This site on an Acinetobacter Toll/interleukin-1 receptor domain-containing protein poses a mixed chemical problem. Its helices and loops set hydrophobic side chains among acidic and basic ones, so a binder must cover greasy surface without leaving buried charges unpaired.

Target sequence: MTEKTKIFISYSHKNENHFLALMAHLNAIAKYNNLEIFTDQIVDIGQDLDETIQNNLKNAHMVVCIVSTDYLNSDYCVRKELEIAVEKQVIDNTKIFPIIAEECIWKRTYFGNIKCAPKDGVPVSKYENIESTYLTIVDQLMNQIERNREVEAEKKKRA

Starting nanobody: QVQLVESGGGLVQAGGSLRLSCAASGRTDGIYLMGWFRQAQGKEREFVATIRRSDGTLYYTNSVKGRFTISRDDATNTVYLQMNSLKPEDTAIYYCAALVRFRLGGGIPLKFPMYWGQGTQVTVSS

Predicted structure:
């Protein structure tokens, strides 16, 4: 149990419904798949909120972004979470996993330059069943995690 | 449009020191991370050290911790890499890099392009 994958969920609190739908599936499998999940809502009483979030983000192997107009307009999500995630991608190959949750201007932003879930960037809100759509997204996320673990295992063999 | 100009590379004996400089010019207001990468012959380019512009946060790859120090001079938009206790394994082309944030009007990020210098050779003889 020494190789947990640390996942930070970056989202606007105005999109709580999307966050909860994602977490319903992700929490169900986290223990069995050695996942540790962090958000900006996990801060112990008496701890500095910004410092705790930045430390969790600094240690993340993967950053999941729940993208919406509210996300793109959130200075905290953009400046304190997304920009640090891009920095870490350059420094230690942290992976960014964007989920297009709602219709928004994402194609004209950074997210338009990278592959997003669901397929072709069709927003989750446009699917008939949001719960089953997030189940599919969690399956895609797990496939990415397994590929990342394989890459890291190969690097250790060469070291 | 950011231009990066490196200097300070050269040949040095193992155990010696070198200091690399990188001056940034052009549209530098969007730079939020600057630092150094290196590429040894036949290997992929790897991260060495970076400094975040906003708060000075430092990152180092493990193999250089305690031997290399990154620093900056904000007045000149210059970063430095002080390389001490050099080893033959440190032989590589060293590239200055800058991670820039482009924004749409209103602050939404459009792109995070990475700009690179020309590279400067560092050779450590045994």
């Amino acid at each position: 149990m020494t190789e947990k994958t640390k996942i930070f969920i970056s989202y606007s609190h105005k999109n709580e419904n999307h966050f909860l739908a994602l977490m319903a599936h992700l929490n169900a499998i986290a223990k069995y798949n050695n996942l540790e999940i962090f958000t900006d809502q996990i801060v112990d009483i008496g701890q500095d909120l910004d410092e705790t979030i930045q430390n969790n983000l600094k240690n993340a192997h993967m950053v999941v972004c729940i993208v919406s107009t509210d996300y793109l307009n959130s200075d905290y999500c953009v400046r304190k979470e997304l920009e640090i995630a891009v920095e870490k991608q350059v420094i230690d190959n942290t992976k960014i996993f964007p989920i297009i949750a709602e219709e928004c201007i994402w194609k004209r932003t950074y997210f338009g330059n990278i592959k997003c879930a669901p397929k072709d960037g069709v927003p989750v809100s446009k699917y008939e069943n949001i719960e089953s759509t997030y189940l599919t997204i969690v399956d895609q996320l797990m496939n990415q995690i397994e590929r990342n673990r394989e890459v890291e295992a190969e690097k250790k063999k060469r070291a | 449009q950011v231009q990066l100009v490196e200097s300070g590379g050269g040949l040095v004996q193992a155990g010696g020191s070198l200091r690399l400089s990188c001056a940034a010019s052009g549209r530098t207001d969007g730079i939020y991370l600057m630092g150094w990468f290196r590429q040894a012959q036949g290997k992929e380019r790897e991260f060495v050290a970076t400094i975040r512009r906003s708060d000075g946060t430092l990152y180092y790859t493990n193999s250089v911790k305690g031997r290399f120090t990154i620093s900056r001079d904000d007045a000149t938009n210059t970063v430095y890499l002080q390389m001490n206790s050099l080893k033959p394994e440190d032989t590589a082309i060293y590239y200055c890099a800058a991670l820039v944030r482009f924004r749409l009007g209103g602050g939404i990020p459009l792109k995070f392009p990475m700009y690179w210098g020309q590279g400067t050779q560092v050779t450590v003889s045994s």

All structures and shifts in binding described here come from computation, not experiment. Numbering runs sequentially along each chain, with no antibody scheme. Every swap is made in the binder and judged against the parent sequence, the best design so far.

## Step 1

What follows from swapping leucine 33 to aspartate and arginine 52 to glutamine?

The variant scores far below the parent sequence, with no reliable pose. Leu33 in CDR1 normally rests on target Glu87 and Ile91, while Arg52 in CDR2 forms a salt bridge with that glutamate. Removing a positive charge and adding a negative one probably both hurt.

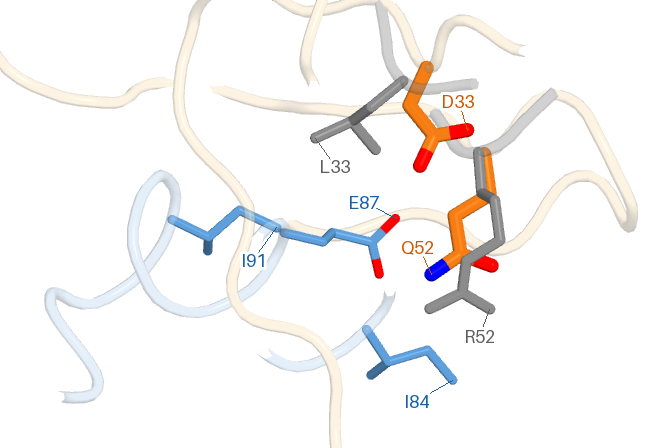
Leucine 33 to aspartate and arginine 52 to glutamine, overlaid on the parent pose (old side chains gray, new orange), with target Glu87 and Ile91 in blue. Each close-up shows one of several predicted models, with close polar atoms joined by dashes; the text follows the consensus of the predictions, so the two can differ.

## Step 2

How does arginine 52 to tyrosine fare?

It ranks far lower and cannot be placed confidently. Tyrosine can donate a hydrogen bond but is uncharged, suggesting that the salt bridge to target Glu87 matters.

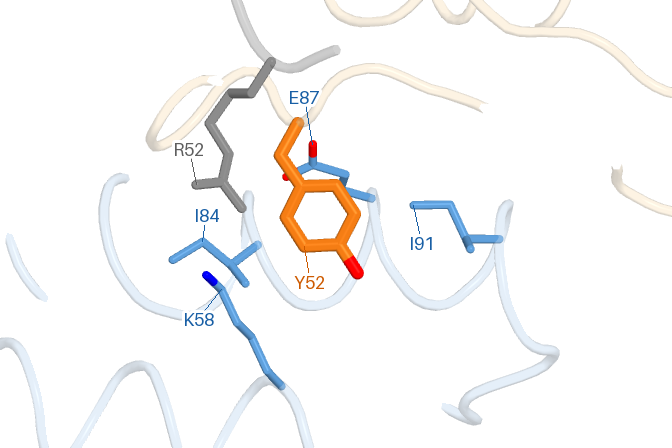
Arginine 52 to tyrosine, near target Glu87 and Ile91.

## Step 3

In CDR3, what do leucine 99 to tyrosine and isoleucine 108 to asparagine do?

The modelled interface deteriorates sharply, leaving no dependable pose. Leu99 ordinarily covers target Val86 and Val90, and Ile108 meets target Leu72 and Thr109. Added bulk at one patch or polarity at the other could be responsible.

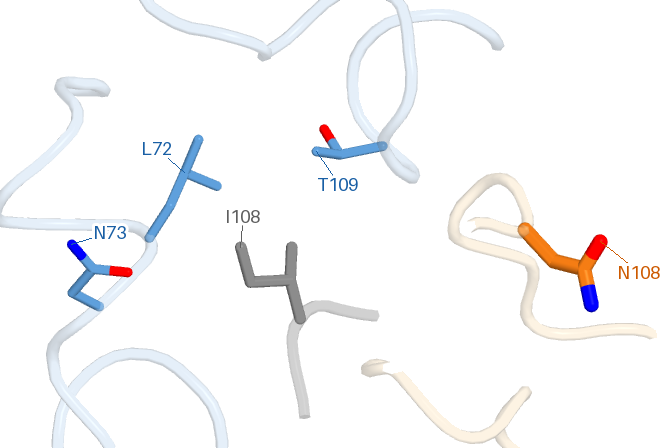
Isoleucine 108 to asparagine, overlaid on the parent pose near target Leu72 and Thr109.

## Step 4

What about leucine 99 to serine with proline 109 to leucine?

This pair is predicted to diminish binding greatly, and its placement is uncertain. Serine offers the target valines little surface, while the replaced Pro109 touches target Val78 and hydrogen-bonds, backbone to backbone, with target Tyr110. Neither swap can be blamed alone.

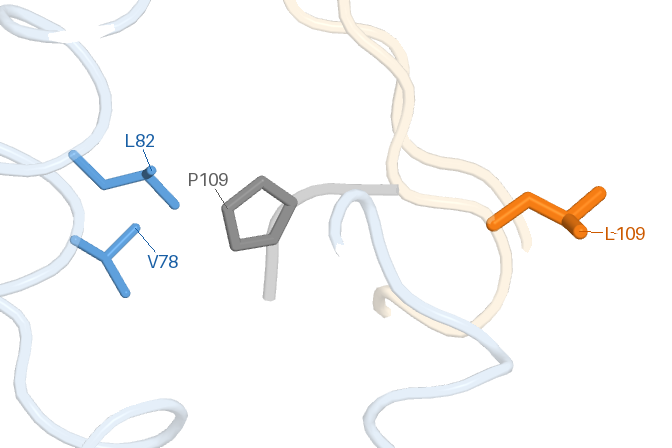
Proline 109 to leucine, overlaid on the parent pose near target Val78 and Leu82.

## Step 5

Where does phenylalanine 112 to leucine rank?

Far lower, with no trustworthy pose. The CDR3 ring lies against target Glu83, Val86 and Tyr110. Leucine is also hydrophobic, so size or flatness probably counts here.

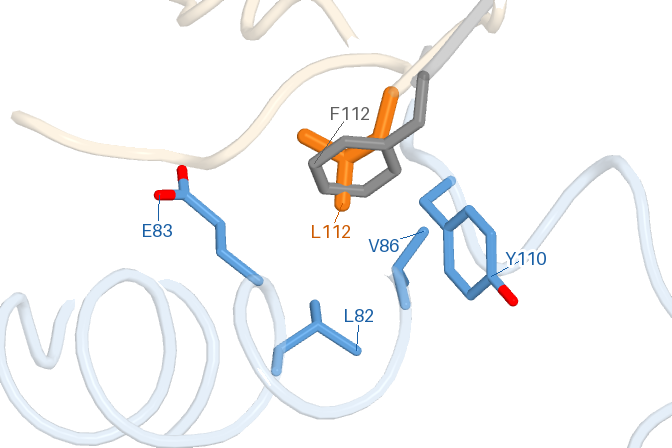
Phenylalanine 112 to leucine, among target Glu83, Val86 and Tyr110.

## Step 6

How do leucine 33 to glycine and tyrosine 59 to isoleucine perform?

They score below the parent sequence, and the pose is unresolved. Both original residues contact target Ile91, and Tyr59 in CDR2 hydrogen-bonds to target Glu87. Smaller replacements may leave that patch poorly covered.

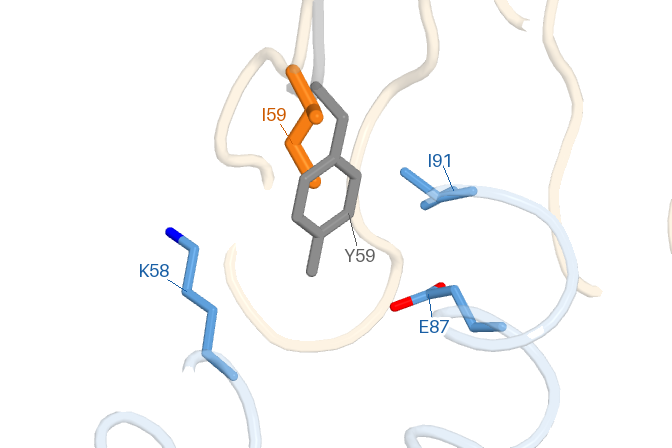
Tyrosine 59 to isoleucine, overlaid on the parent pose near target Glu87 and Ile91.

## Step 7

What is the effect of leucine 110 to proline?

The modelled interface deteriorates, with no convincing pose. The backbone of Leu110 in CDR3 hydrogen-bonds to target Tyr110 and Asn113. Proline lacks an amide hydrogen and constrains the chain, which plausibly disrupts this pairing.

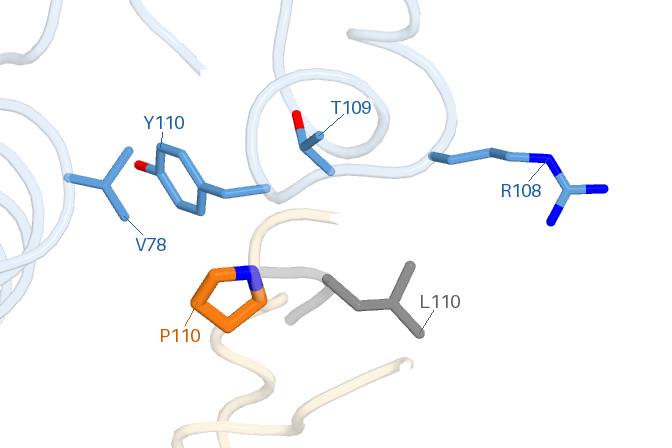
Leucine 110 to proline, beside target Thr109 and Tyr110.

## Step 8

How does leucine 33 to isoleucine compare?

It ranks about level and is not kept. Isoleucine still meets target Glu87 but loses target Ile91, so that particular contact seems dispensable.

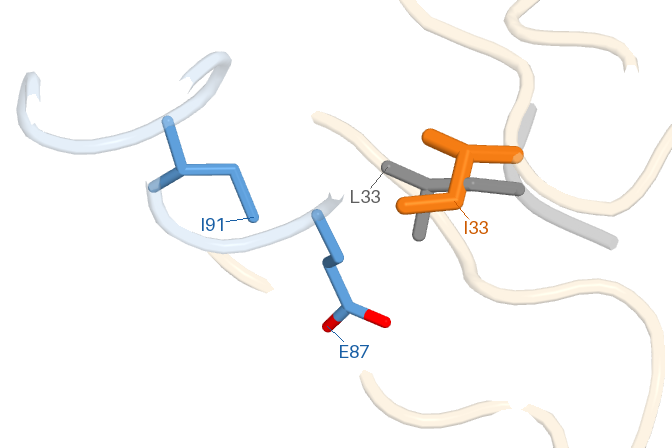
Leucine 33 to isoleucine, with target Glu87 and Ile91.

## Step 9

What comes of leucine 33 to tyrosine plus arginine 52 to leucine?

Predicted binding diminishes steeply, and no clear pose emerges. Tyrosine may crowd target Glu87 and Ile91, but losing the salt bridge could suffice, as step 2 suggests.

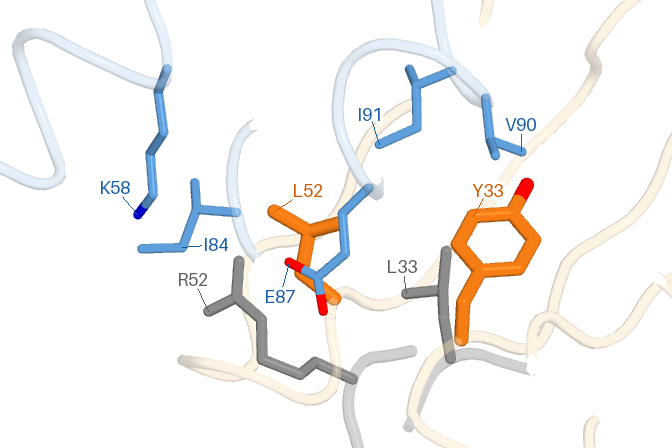
Leucine 33 to tyrosine and arginine 52 to leucine, near target Glu87 and Ile91.

## Step 10

What does glycine 107 to asparagine do?

It is predicted to boost binding and joins the parent sequence. The CDR3 glycine has no steady contact, whereas asparagine hydrogen-bonds to target Asp75 and Arg79. An amide both donates and accepts, which likely suits these opposite charges. Binder Pro109 also gains contact with target Leu72 and Leu82.

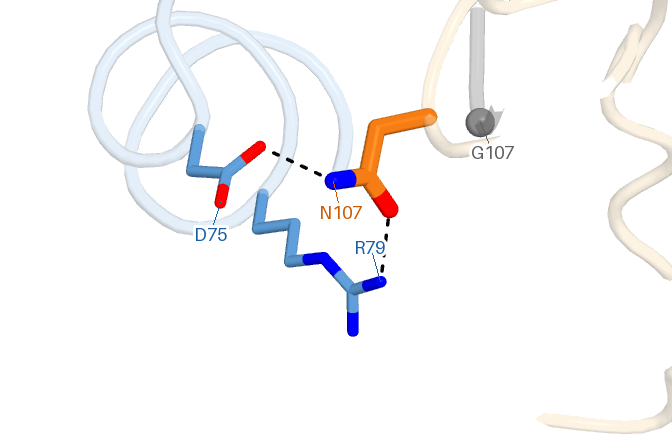
Glycine 107 to asparagine, beside target Asp75 and Arg79.

## Step 11

How do arginine 103 to lysine and asparagine 107 to arginine fare?

They score far below the new parent sequence, without a reliable pose. Arg103 in CDR3 pairs with target Glu83, and lysine keeps its charge with less reach. Arginine at 107 gives up the amide and may repel target Arg79, though the swaps are not separated.

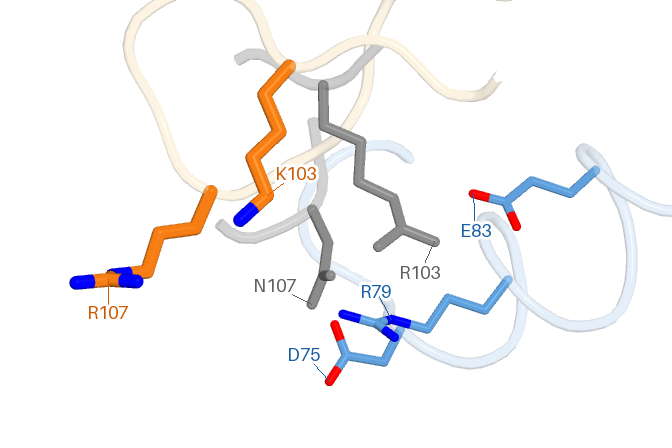
Arginine 103 to lysine and asparagine 107 to arginine, overlaid on the parent pose near target Asp75, Arg79 and Glu83.

## Step 12

What results from tyrosine 32 to arginine with arginine 103 to glutamine?

The modelled interface improves, and both swaps carry forward. Position 32 in CDR1 trades a hydrogen bond to the backbone of target Glu83 for a salt bridge with target Glu87. Gln103 makes no lasting contact, shedding both a salt bridge to target Glu83 and a like-charge encounter with target Arg79. Binder Thr50 now reaches target Ile91, while Pro109 loses its recent gains. Relocating the positive charge may explain the net benefit.

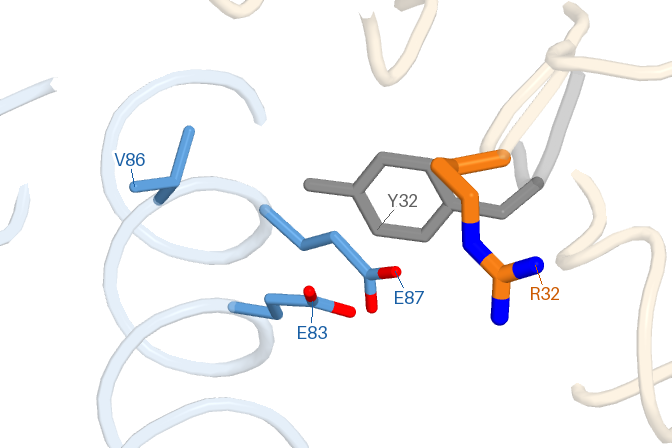
Tyrosine 32 to arginine, near target Glu83 and Glu87.

## Step 13

Where do tyrosine 59 to methionine and leucine 110 to phenylalanine land?

They score roughly even with the parent sequence, which stays. Methionine preserves contact with target Ile91. Phenylalanine adds contact with target Arg108 and keeps the backbone hydrogen bonds, which may matter more here than the side chain.

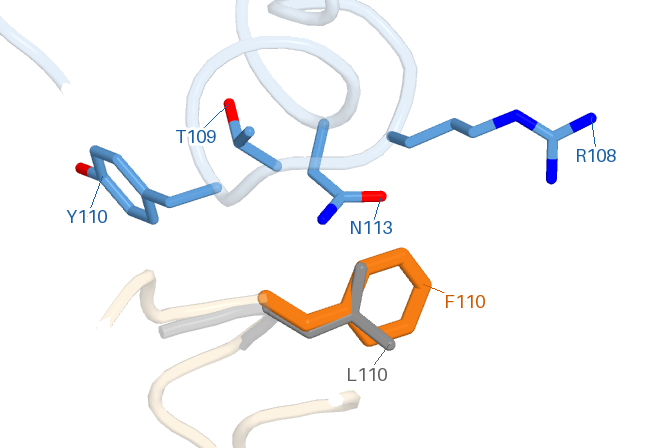
Leucine 110 to phenylalanine, with target Arg108, Thr109, Tyr110 and Asn113.

## Step 14

What happens with arginine 101 to aspartate and asparagine 107 to valine?

The design ranks far lower. At 101 in CDR3, a salt bridge with target Glu83 becomes a meeting of negative charges. Val107 forfeits the hydrogen bonds to target Asp75 and Arg79 and only grazes target Asn73. Both probably contribute.

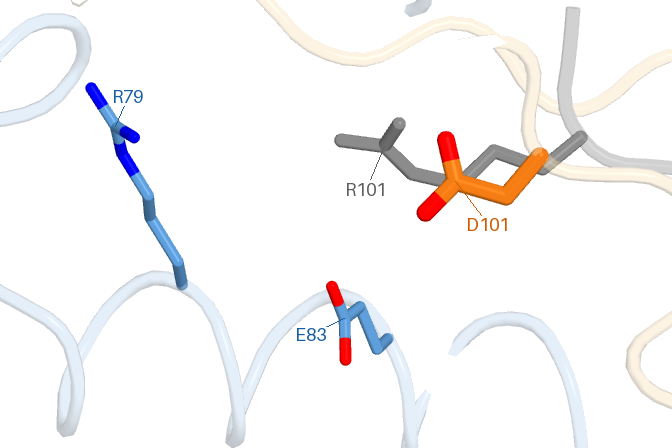
Arginine 101 to aspartate, near target Arg79 and Glu83.

## Step 15

How does proline 109 to phenylalanine score?

About the same, so proline remains. Phenylalanine merely brushes target Arg108 and Thr109, losing the target Val78 contact and the backbone bond to target Tyr110. The contacts do not explain why this costs so little.

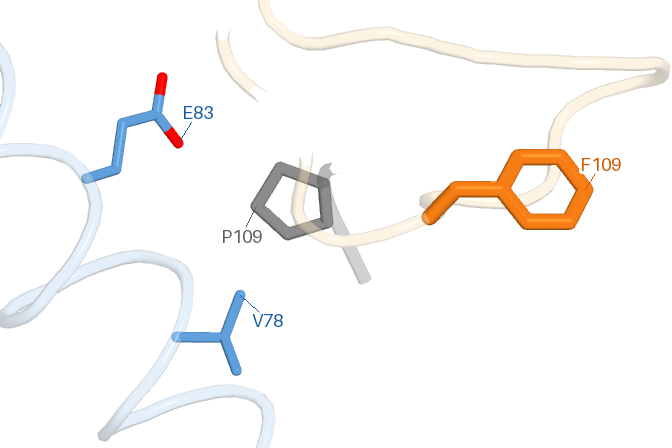
Proline 109 to phenylalanine, with target Val78 and Glu83.

## Step 16

What about tyrosine 59 to arginine?

Predicted binding is essentially unchanged, and the swap is dropped. Arginine keeps contact with target Ile91 and gains a salt bridge to target Asp92, but sits near target Lys88. That repulsion, and the loss of binder Arg32's salt bridge and some packing on target Val90, may cancel the gain.

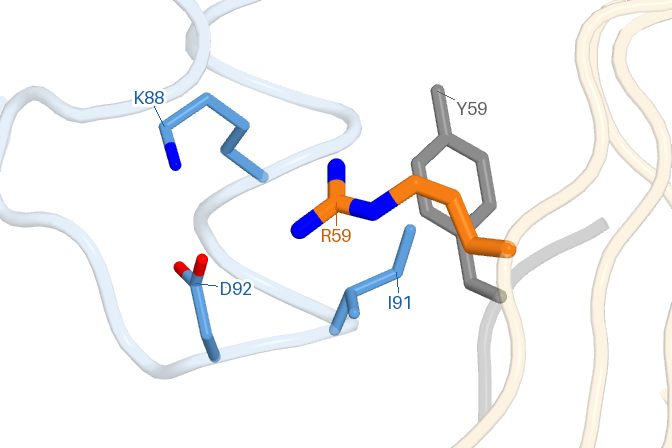
Tyrosine 59 to arginine, among target Lys88, Ile91 and Asp92.

## Step 17

How do arginine 101 to leucine and glutamine 103 to tyrosine compare?

Together they rank higher and are kept. Leu101 still rests on target Glu83, giving up the salt bridge but also the like charge beside target Arg79. Unlike glutamine, Tyr103 lies against target Val78, Arg79 and Glu83 and hydrogen-bonds to the glutamate. The backbone of binder Gly106 also bonds to target Arg79. Neutral residues may suit this mixed-charge patch, though neither swap is isolated.

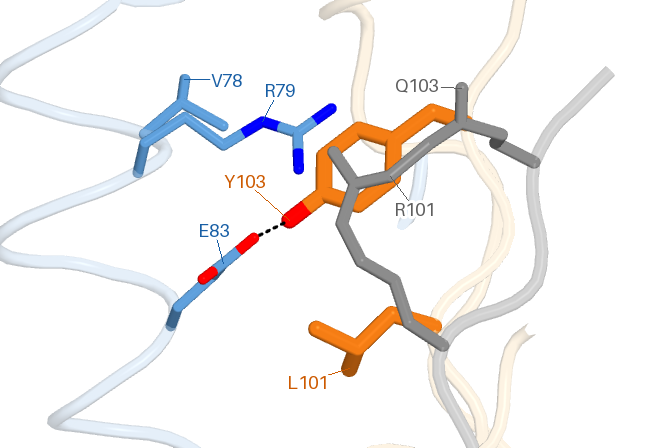
Arginine 101 to leucine and glutamine 103 to tyrosine, near target Val78, Arg79 and Glu83.

## The resulting design

The best design comes from step 17. Carrying Arg32, Leu101, Tyr103 and Asn107, it scores far above the start, with a confidently modelled interface.

Final sequence: QVQLVESGGGLVQAGGSLRLSCAASGRTDGIRLMGWFRQAQGKEREFVATIRRSDGTLYYTNSVKGRFTISRDDATNTVYLQMNSLKPEDTAIYYCAALVLFYLGGNIPLKFPMYWGQGTQVTVSS

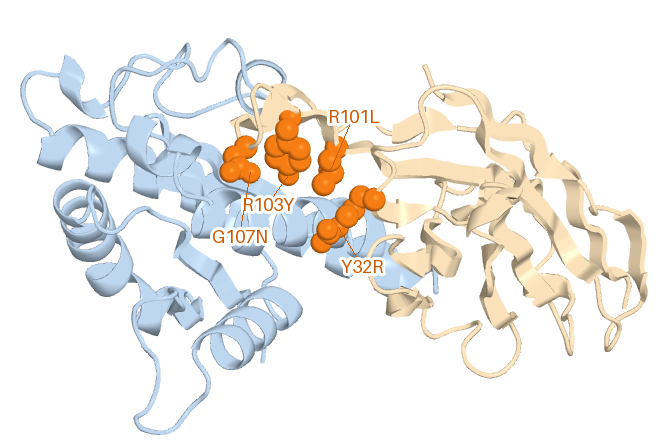
The final complex, with the target pale blue, the binder pale orange and side chains that differ from the start as orange spheres.

The predictions favor positive charge facing target Glu87, from binder Arg52 and probably Arg32. Around target Asp75, Arg79 and Glu83, they favor neutral partners: an amide at binder position 107, and leucine at 101 together with tyrosine at 103.

Hydrophobic binder residues carry much of the rest. Leu33, Phe37, Phe47, Leu99 and Met114 cover the patch formed by target Val86, Val90 and Ile91, Ile108 meets target Leu72, and Phe112 appears to need its ring. Binder positions 59 and 109 tolerate some variety.

The predictions argue against replacing Arg52, shrinking Phe112 or putting proline at binder position 110. On the weaker evidence of paired swaps, they also disfavor acids facing the target's glutamates and polar replacements for Leu99 or Ile108.